# Reading an antibody interface with RsfS

A tyrosine touched by both antibody chains marks the modelled binding site on ribosomal silencing factor RsfS from Atribacterota. All structures here are predicted, and every change in binding is computed from them rather than measured.

Target sequence: MYLKSNAKKIAIFFAQALEEKKAKDIVILDIKRISIIADYFIISTAQSTTHLKTLSNTIIKKLKESNINRNLIYEGNANTGWVLLDCGDVVIHLFSEEKRNYYHLEYIWQEAKKITAW

Starting antibody Fv: VH: EVQLLQSGAELVRPGALVKLSCKASGFTITKYIMHWVKQRPEQGLEWFGWIFPKSGNTIYDPKFQGKASITADTSSNTAYLQLSSLTSEDTAVYYCAGRDVYEGGIAYWGQGTSVTVSS VL: DVLMTQTPLSLPVSLGDQASISCRSSQSLMVFYGFIGLEWYLQKPGQSPKLLIYKVSNRASGVPDRFSGSGSGTDFTLKISRVEAEDLGVYYCFQTSEGPETFGGGTKLEIK

Here is the predicted structure of the unmutated complex.
Amino acid sequence: MYLKSNAKKIAIFFAQALEEKKAKDIVILDIKRISIIADYFIISTAQSTTHLKTLSNTIIKKLKESNINRNLIYEGNANTGWVLLDCGDVVIHLFSEEKRNYYHLEYIWQEAKKITAW
Amino acid sequence: EVQLLQSGAELVRPGALVKLSCKASGFTITKYIMHWVKQRPEQGLEWFGWIFPKSGNTIYDPKFQGKASITADTSSNTAYLQLSSLTSEDTAVYYCAGRDVYEGGIAYWGQGTSVTVSS
Amino acid sequence: DVLMTQTPLSLPVSLGDQASISCRSSQSLMVFYGFIGLEWYLQKPGQSPKLLIYKVSNRASGVPDRFSGSGSGTDFTLKISRVEAEDLGVYYCFQTSEGPETFGGGTKLEIK
């Protein structure tokens, strides 16, 4: 309940953290009306494996430092070009450019409202 | 009715260039991932690559990069496969096929186009 | 590249028998949220391939319920509970979890 009212602000907070660390092509998808998986997806592109690790660690650190009442589940591997950070109602997908083009998540969820300015 | 109609058989010389077409009817290719699959005589299926016509994005098996060029023309609802520098190893049937972007398998297959490379 | 190994290469059966075809991948096919891009196709002589199963266990439209898919990780199975004459042909597994996408080598289902 209150998690849904806060989810958009948390998604924007994470997107801002990724932007600060120079992630490319950051998109927030509002999927809460088309799926039960989550309320928001954040999709972004890292420029290298090292950058992907940095982005992952930034999100983990920001969650710990910011009094946000979410648990985080880390899935995937920076070396494969895909990392998923599952914060429940906000899920962050970090991709290499190659993997982002291959999986094309924003086209799969094309009915979702996109938020590209915050 | 949903259909993928491929262009006719090709008999070509080594070193030639050929462009195969795959016209969709009953659906719009911008809602699909359009695959190309190769099958040499009496052999199995070999994935070549795909195009997502809505974005123009293409993915190739590295073995065929430089050999093949996959394109699409959304105005004619047609996908294309161009093969260059043909050799006898390119003698095969080439299938186009469509996958719904949202999910599902590759449900729609063309009838195949036979390409024969002979001197 | 993900190598897909099918066994057996040839599977002779009598009509009405159960048939089981194995497909093994060289690495896990699991992506996110339990998605596994494993599919099964049948190619009858002189025909284009036809989708049977997608996402391991989902039957495509029009596919009889005697076909079932199962598996996880690297090991996948297609079962036909009662083989009919129309089921004869070559079966291919196909992974679409990672590019380049790859077919198995095929299993020819044929009458003893």

H: and L: mark the binder's heavy and light chains, each numbered sequentially. Target residues, like that tyrosine, Tyr102, have no prefix. Each design is made from and compared with the best so far, called the template.

## Design 1

L:Val31 rests against Tyr103. What is your call on proline in its place: keep, cut, or indifferent?

Cut; predicted binding worsens. No reliable pose emerges, so contacts cannot explain the loss. Proline may restrict the backbone in a way that ill suits this position.

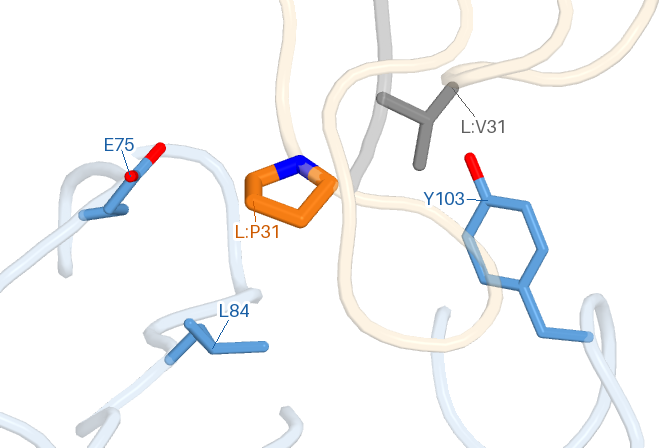
Proline in place of L:Val31 near Glu75, Leu84 and Tyr103, with the old side chain gray, the new one orange and target residues blue. Throughout, dashed lines are the polar contacts of just the one model drawn; only those that persist from model to model count as bonds in the text.

## Design 2

L:Tyr33 lies against Ile37 and Leu84. Is isoleucine in its place harmful or helpful?

Harmful, according to the prediction. The binder's placement becomes uncertain. Perhaps a short, branched side chain cannot cover this hydrophobic patch as a ring does.

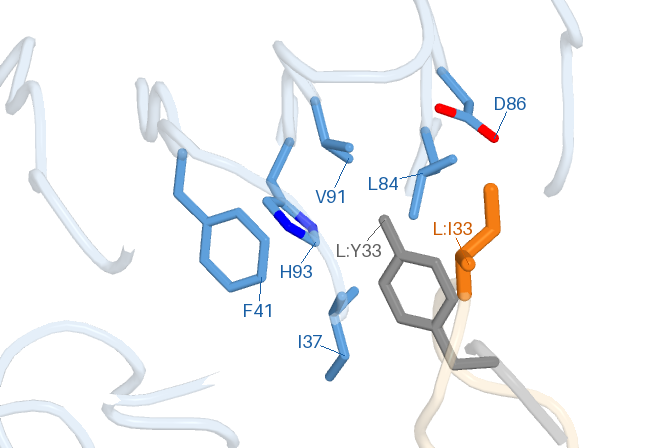
Isoleucine in place of L:Tyr33, near Ile37, Phe41, Leu84 and His93.

## Design 3

This design puts aspartate in place of H:Ile33, leucine in place of H:Tyr102 and proline in place of L:Phe32. The old residues touch, respectively, His104; Ile108 and Gln110; and Trp82 and Leu84. Is the antibody predicted to bind better?

Yes, far better, and this becomes the template. H:Asp33 hydrogen-bonds to His104, giving the imidazole a polar partner. H:Leu102 gives up a hydrogen bond to Gln110 but packs against Tyr107 and Ile108. L:Pro32 meets Glu75, Trp82 and Leu84. Nearby, H:Val101 reaches His104, and L:Tyr33 gains a backbone hydrogen bond to Glu75. This design alone cannot divide the credit among the mutations.

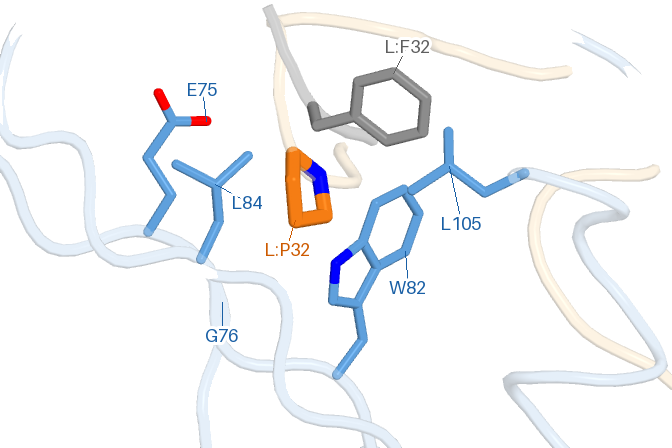
Proline in place of L:Phe32, near Glu75, Trp82 and Leu84.

## Design 4

H:Thr30 grazes Tyr107, L:Val31 now touches Trp82, and L:Pro32 meets Glu75, Trp82 and Leu84. Do asparagine, proline and isoleucine in their respective places improve the design, or are they a liability?

They are a severe liability for predicted binding, and no dependable pose results. Proline in place of L:Val31 is a suspect, given Design 1, but the other mutations may contribute.

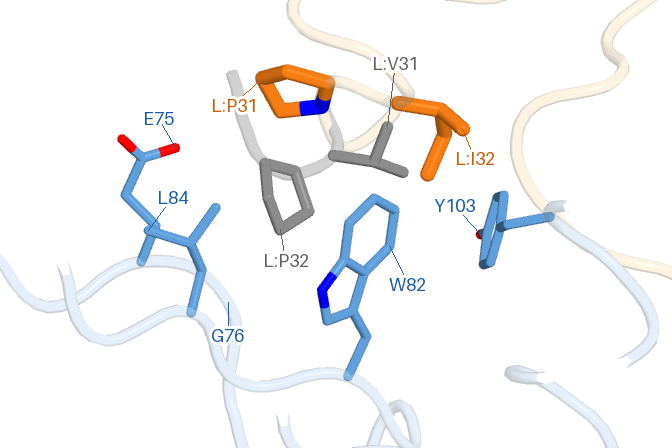
Isoleucine in place of L:Pro32 and proline in place of L:Val31, overlaid on the template's pose near Trp82, Leu84 and Tyr103.

## Design 5

L:Pro32 sits against Glu75, Trp82 and Leu84. How would you call restoring phenylalanine in its place: keep, cut, or indifferent?

Cut; computed binding worsens. The ring keeps those neighbors and adds Gly76, while L:Tyr33 regains Ile37. However, the hydrogen bonds from L:Tyr33 to Glu75 and from L:Thr96 to Tyr102 disappear. This reversal isolates a benefit of proline, which probably shapes the loop for its neighbors' bonds.

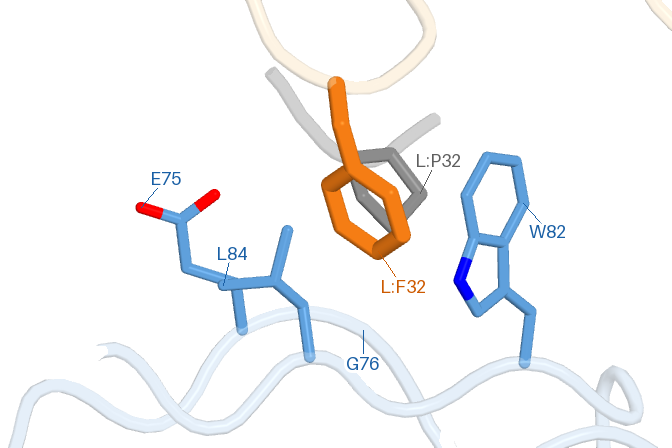
Phenylalanine in place of L:Pro32, near Glu75, Gly76, Trp82 and Leu84.

## Design 6

L:Gly99 only brushes the target's Lys99 and Tyr102. Is alanine in its place harmful or helpful?

Helpful, the prediction says, and alanine joins the template. It packs against Tyr102. The added methyl group plausibly fills a small gap beside the ring and may also steady the loop.

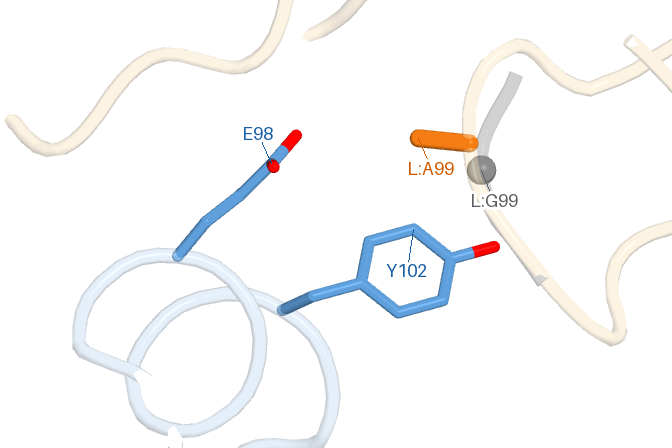
Alanine in place of L:Gly99, near Glu98 and Tyr102.

## Design 7

H:Asn57 touches and hydrogen-bonds to Asn101. Is binding expected to be better with histidine in its place?

No, worse. Histidine preserves both interactions, so the local contacts offer no explanation. Farther away, the light chain gains contacts with Tyr103 and Phe41 but loses its backbone bond to Glu75, suggesting that the larger side chain shifts the fit.

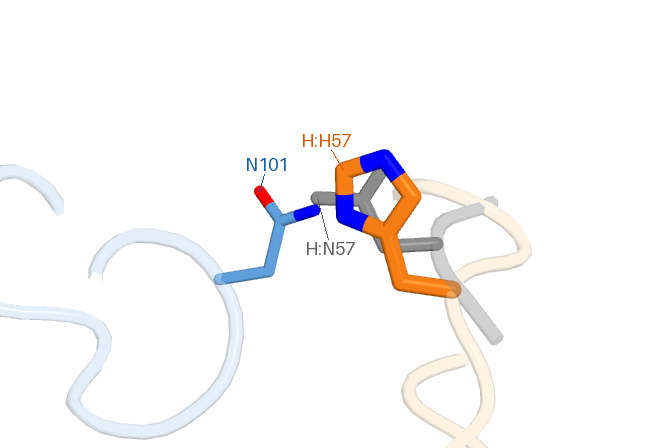
Histidine in place of H:Asn57, beside Asn101.

## Design 8

H:Trp50 contacts Tyr102 and His104, and H:Leu102 contacts Tyr107 and Ile108. L:Tyr33 lies on Leu84 and His93 while bonding to Glu75. Do tyrosine, isoleucine and arginine in their respective places improve the design, or are they a liability?

They are a major liability for modelled binding. H:Tyr50 bonds to the Tyr102 backbone but leaves His104, and H:Ile102 loses Ile108. L:Arg33 forms a salt bridge with Asp86 while giving up Glu75 and His93. The H:Asn57 bond to Asn101 also goes. The new polar interactions apparently cannot repay these combined losses.

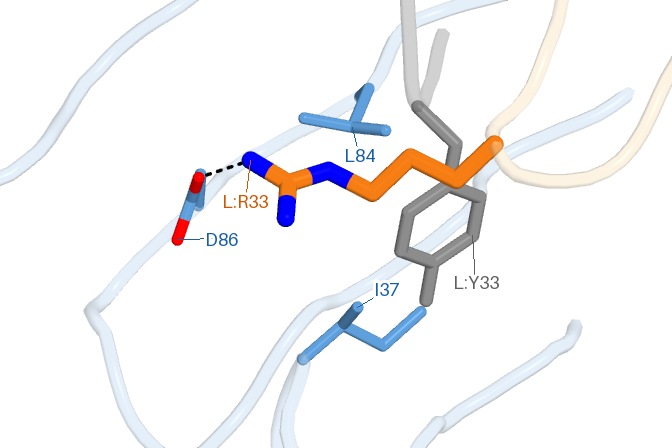
Arginine in place of L:Tyr33 near Ile37, Leu84 and Asp86, with the template overlaid on the new pose.

## Design 9

H:Ile59 touches Tyr102; L:Tyr33 meets Glu75, Leu84 and His93; and L:Glu98 skims Lys99, Tyr102 and Tyr103. With threonine, histidine and isoleucine in their respective places, is your call keep, cut, or indifferent?

Cut; predicted binding worsens sharply. The pose is too uncertain to reveal contacts, and no single mutation can be blamed. Making two packing residues more polar may play a part.

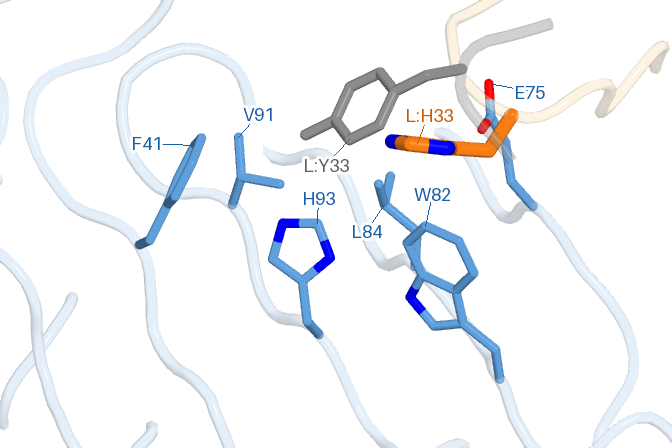
Histidine in place of L:Tyr33, near Phe41, Glu75, Leu84 and His93.

## Design 10

L:Tyr33 packs against Leu84 and His93 and has a backbone bond to Glu75. Is phenylalanine in its place harmful or helpful?

Neither, apparently; predicted binding is about the same, and the template keeps tyrosine. Phenylalanine retains these interactions and also touches Phe41. The ring and backbone therefore seem to do the work, with little help from the hydroxyl.

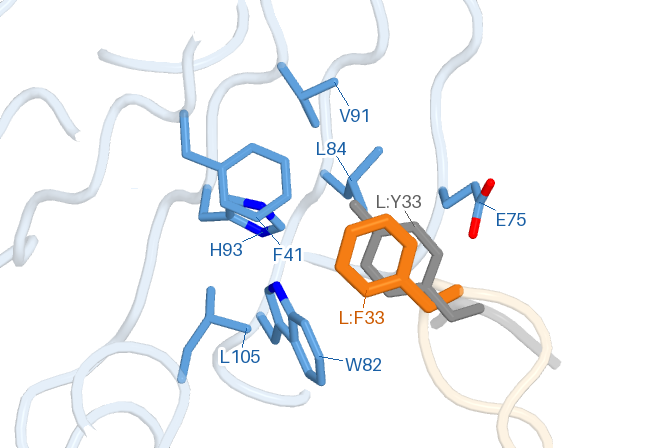
Phenylalanine in place of L:Tyr33, near Phe41, Glu75, Leu84 and His93.

## Design 11

H:Ile59 leans on Tyr102, L:Tyr33 engages Glu75, Leu84 and His93, and L:Ser97 has a backbone bond to Tyr103. Is computed binding better with asparagine, arginine and glycine in their respective places?

No, far worse. H:Asn59 and L:Gly97 keep the old contacts, but L:Arg33 leaves its patch for Ile108. Its loop neighbors gain contacts with Phe95 and Tyr103, and H:Asn57 loses its bond to Asn101. A charged side chain may suit the Leu84 patch poorly, though arginine is not tested alone.

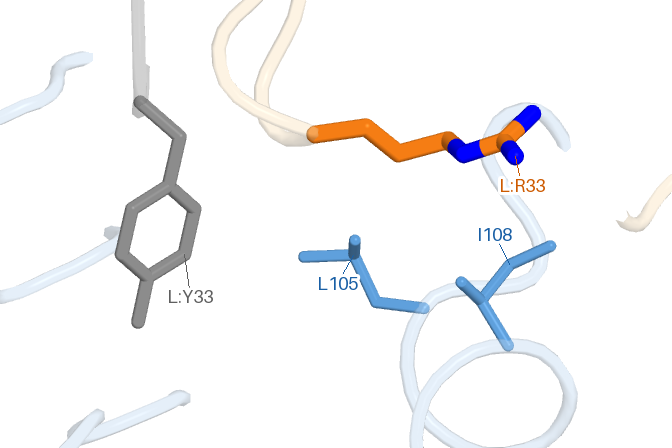
Arginine in place of L:Tyr33 near Leu105 and Ile108, with the template overlaid on the new pose.

## Design 12

H:Asp33 touches His104 and hydrogen-bonds to it. Does serine in its place improve the design, or is it a liability?

It is a serious liability for predicted binding. No trustworthy pose shows why, but serine is shorter and uncharged, so it may fail to hold the histidine.

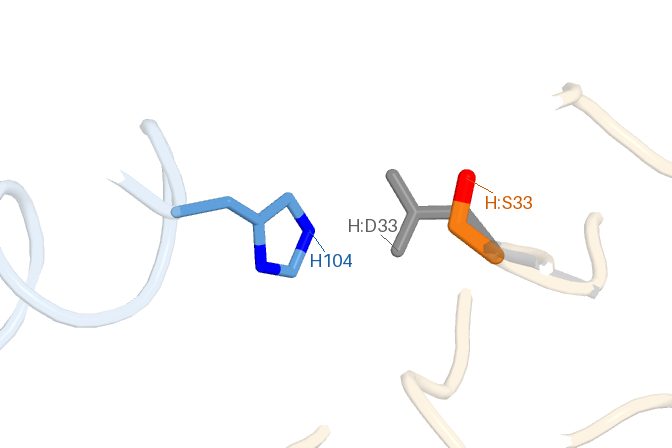
Serine in place of H:Asp33, overlaid on the template's pose beside His104.

## Design 13

H:Lys31 hardly reaches Tyr107. What is the call on tyrosine in its place: keep, cut, or indifferent?

Cut; modelled binding worsens greatly. The new ring packs against Tyr107, but H:Lys54 loses its contact there. L:Tyr33 leaves Glu75 and Leu84 to bond with the backbone of Tyr103, a residue its loop neighbors now touch too. The local gain seems to cost the fit elsewhere.

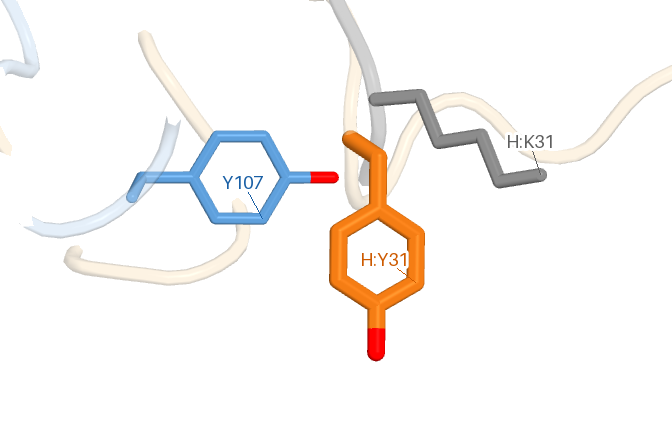
Tyrosine in place of H:Lys31, beside Tyr107.

## Design 14

H:Val101 touches His104 and Tyr107; L:Tyr33 meets Glu75, Leu84 and His93; and L:Ser97 bonds to Tyr103. Are arginine, phenylalanine and tryptophan in their respective places harmful or helpful?

Very harmful, by the prediction, which gives no reliable placement. Since phenylalanine alone is neutral, the bulk of arginine or tryptophan, or arginine's charge, is the likelier cause.

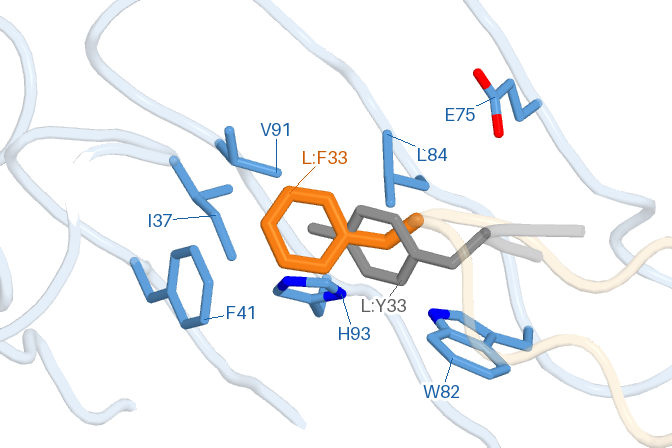
Phenylalanine in place of L:Tyr33, near Ile37, Phe41, Leu84 and His93.

## Design 15

L:Ala99 sits against Tyr102. Is the antibody predicted to bind better with tyrosine in place of this alanine?

No, much worse, and the pose is uncertain. Alanine outperforms both glycine and tyrosine, which suggests room for a methyl group but not a ring.

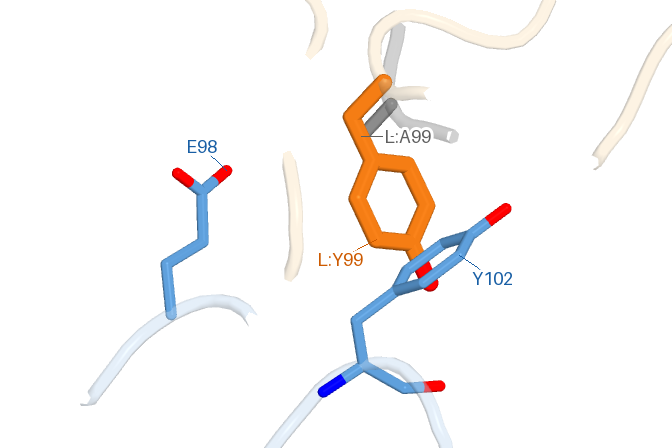
Tyrosine in place of L:Ala99, overlaid on the template's pose near Glu98 and Tyr102.

## Design 16

H:Asp33 is hydrogen-bonded to His104. Does asparagine in its place improve the design, or is it a liability?

It is a large liability for computed binding, leaving no dependable pose. Asparagine has nearly aspartate's shape but, like serine, lacks its charge. The carboxylate itself probably matters in this template, perhaps by pairing with a protonated histidine.

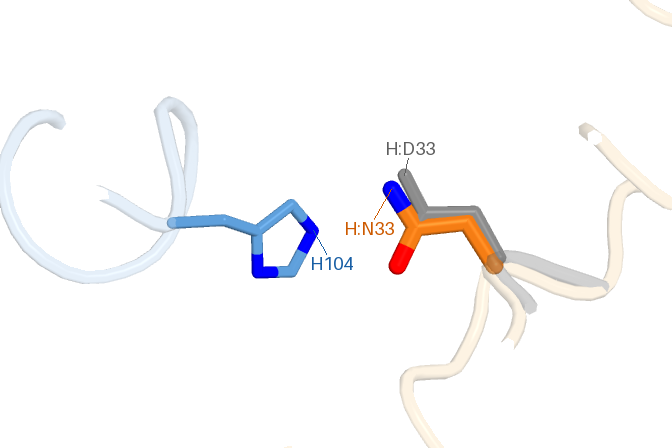
Asparagine in place of H:Asp33, overlaid on the template's pose beside His104.

## The resulting antibody

Design 6 is the best overall, with far better predicted binding than the start and a moderately confident interface. It carries H:Asp33, H:Leu102, L:Pro32 and L:Ala99.

Its sequence: VH: EVQLLQSGAELVRPGALVKLSCKASGFTITKYDMHWVKQRPEQGLEWFGWIFPKSGNTIYDPKFQGKASITADTSSNTAYLQLSSLTSEDTAVYYCAGRDVLEGGIAYWGQGTSVTVSS VL: DVLMTQTPLSLPVSLGDQASISCRSSQSLMVPYGFIGLEWYLQKPGQSPKLLIYKVSNRASGVPDRFSGSGSGTDFTLKISRVEAEDLGVYYCFQTSEAPETFGGGTKLEIK

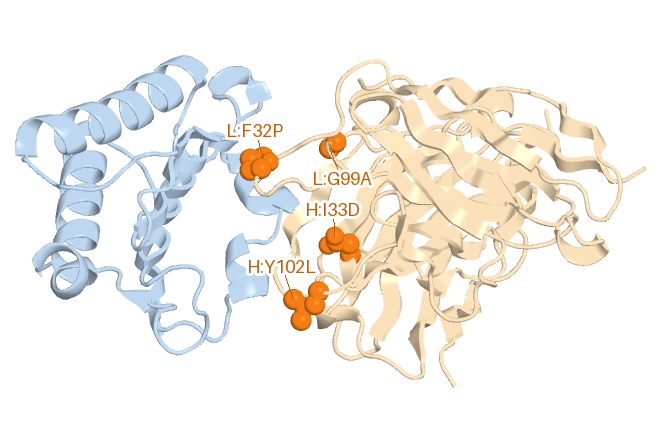
The whole final complex, with the target pale blue, the binder pale orange and side chains that differ from the start as orange spheres.

## What RsfS wants from a binder

The predictions favor a carboxylate facing His104, supplied by H:Asp33, and a small side chain against Tyr102, supplied by L:Ala99. At the Trp82 and Leu84 patch, they favor rigid L:Pro32 followed by tyrosine or phenylalanine, with its backbone bond to Glu75 intact. Beside Asn101, they prefer H:Asn57 to histidine.

The best model also surrounds Tyr102 with H:Trp50, H:Ile59, L:Thr96 and L:Glu101, and lays hydrophobic H:Val101 and H:Leu102 along His104, Tyr107 and Ile108. None of these binder residues is tested alone.

The predictions disfavor serine or asparagine in place of H:Asp33, proline in place of L:Val31, isoleucine in place of L:Tyr33, and tyrosine in place of L:Ala99 or H:Lys31. They also caution against gaining a new contact at the expense of established packing and hydrogen bonds.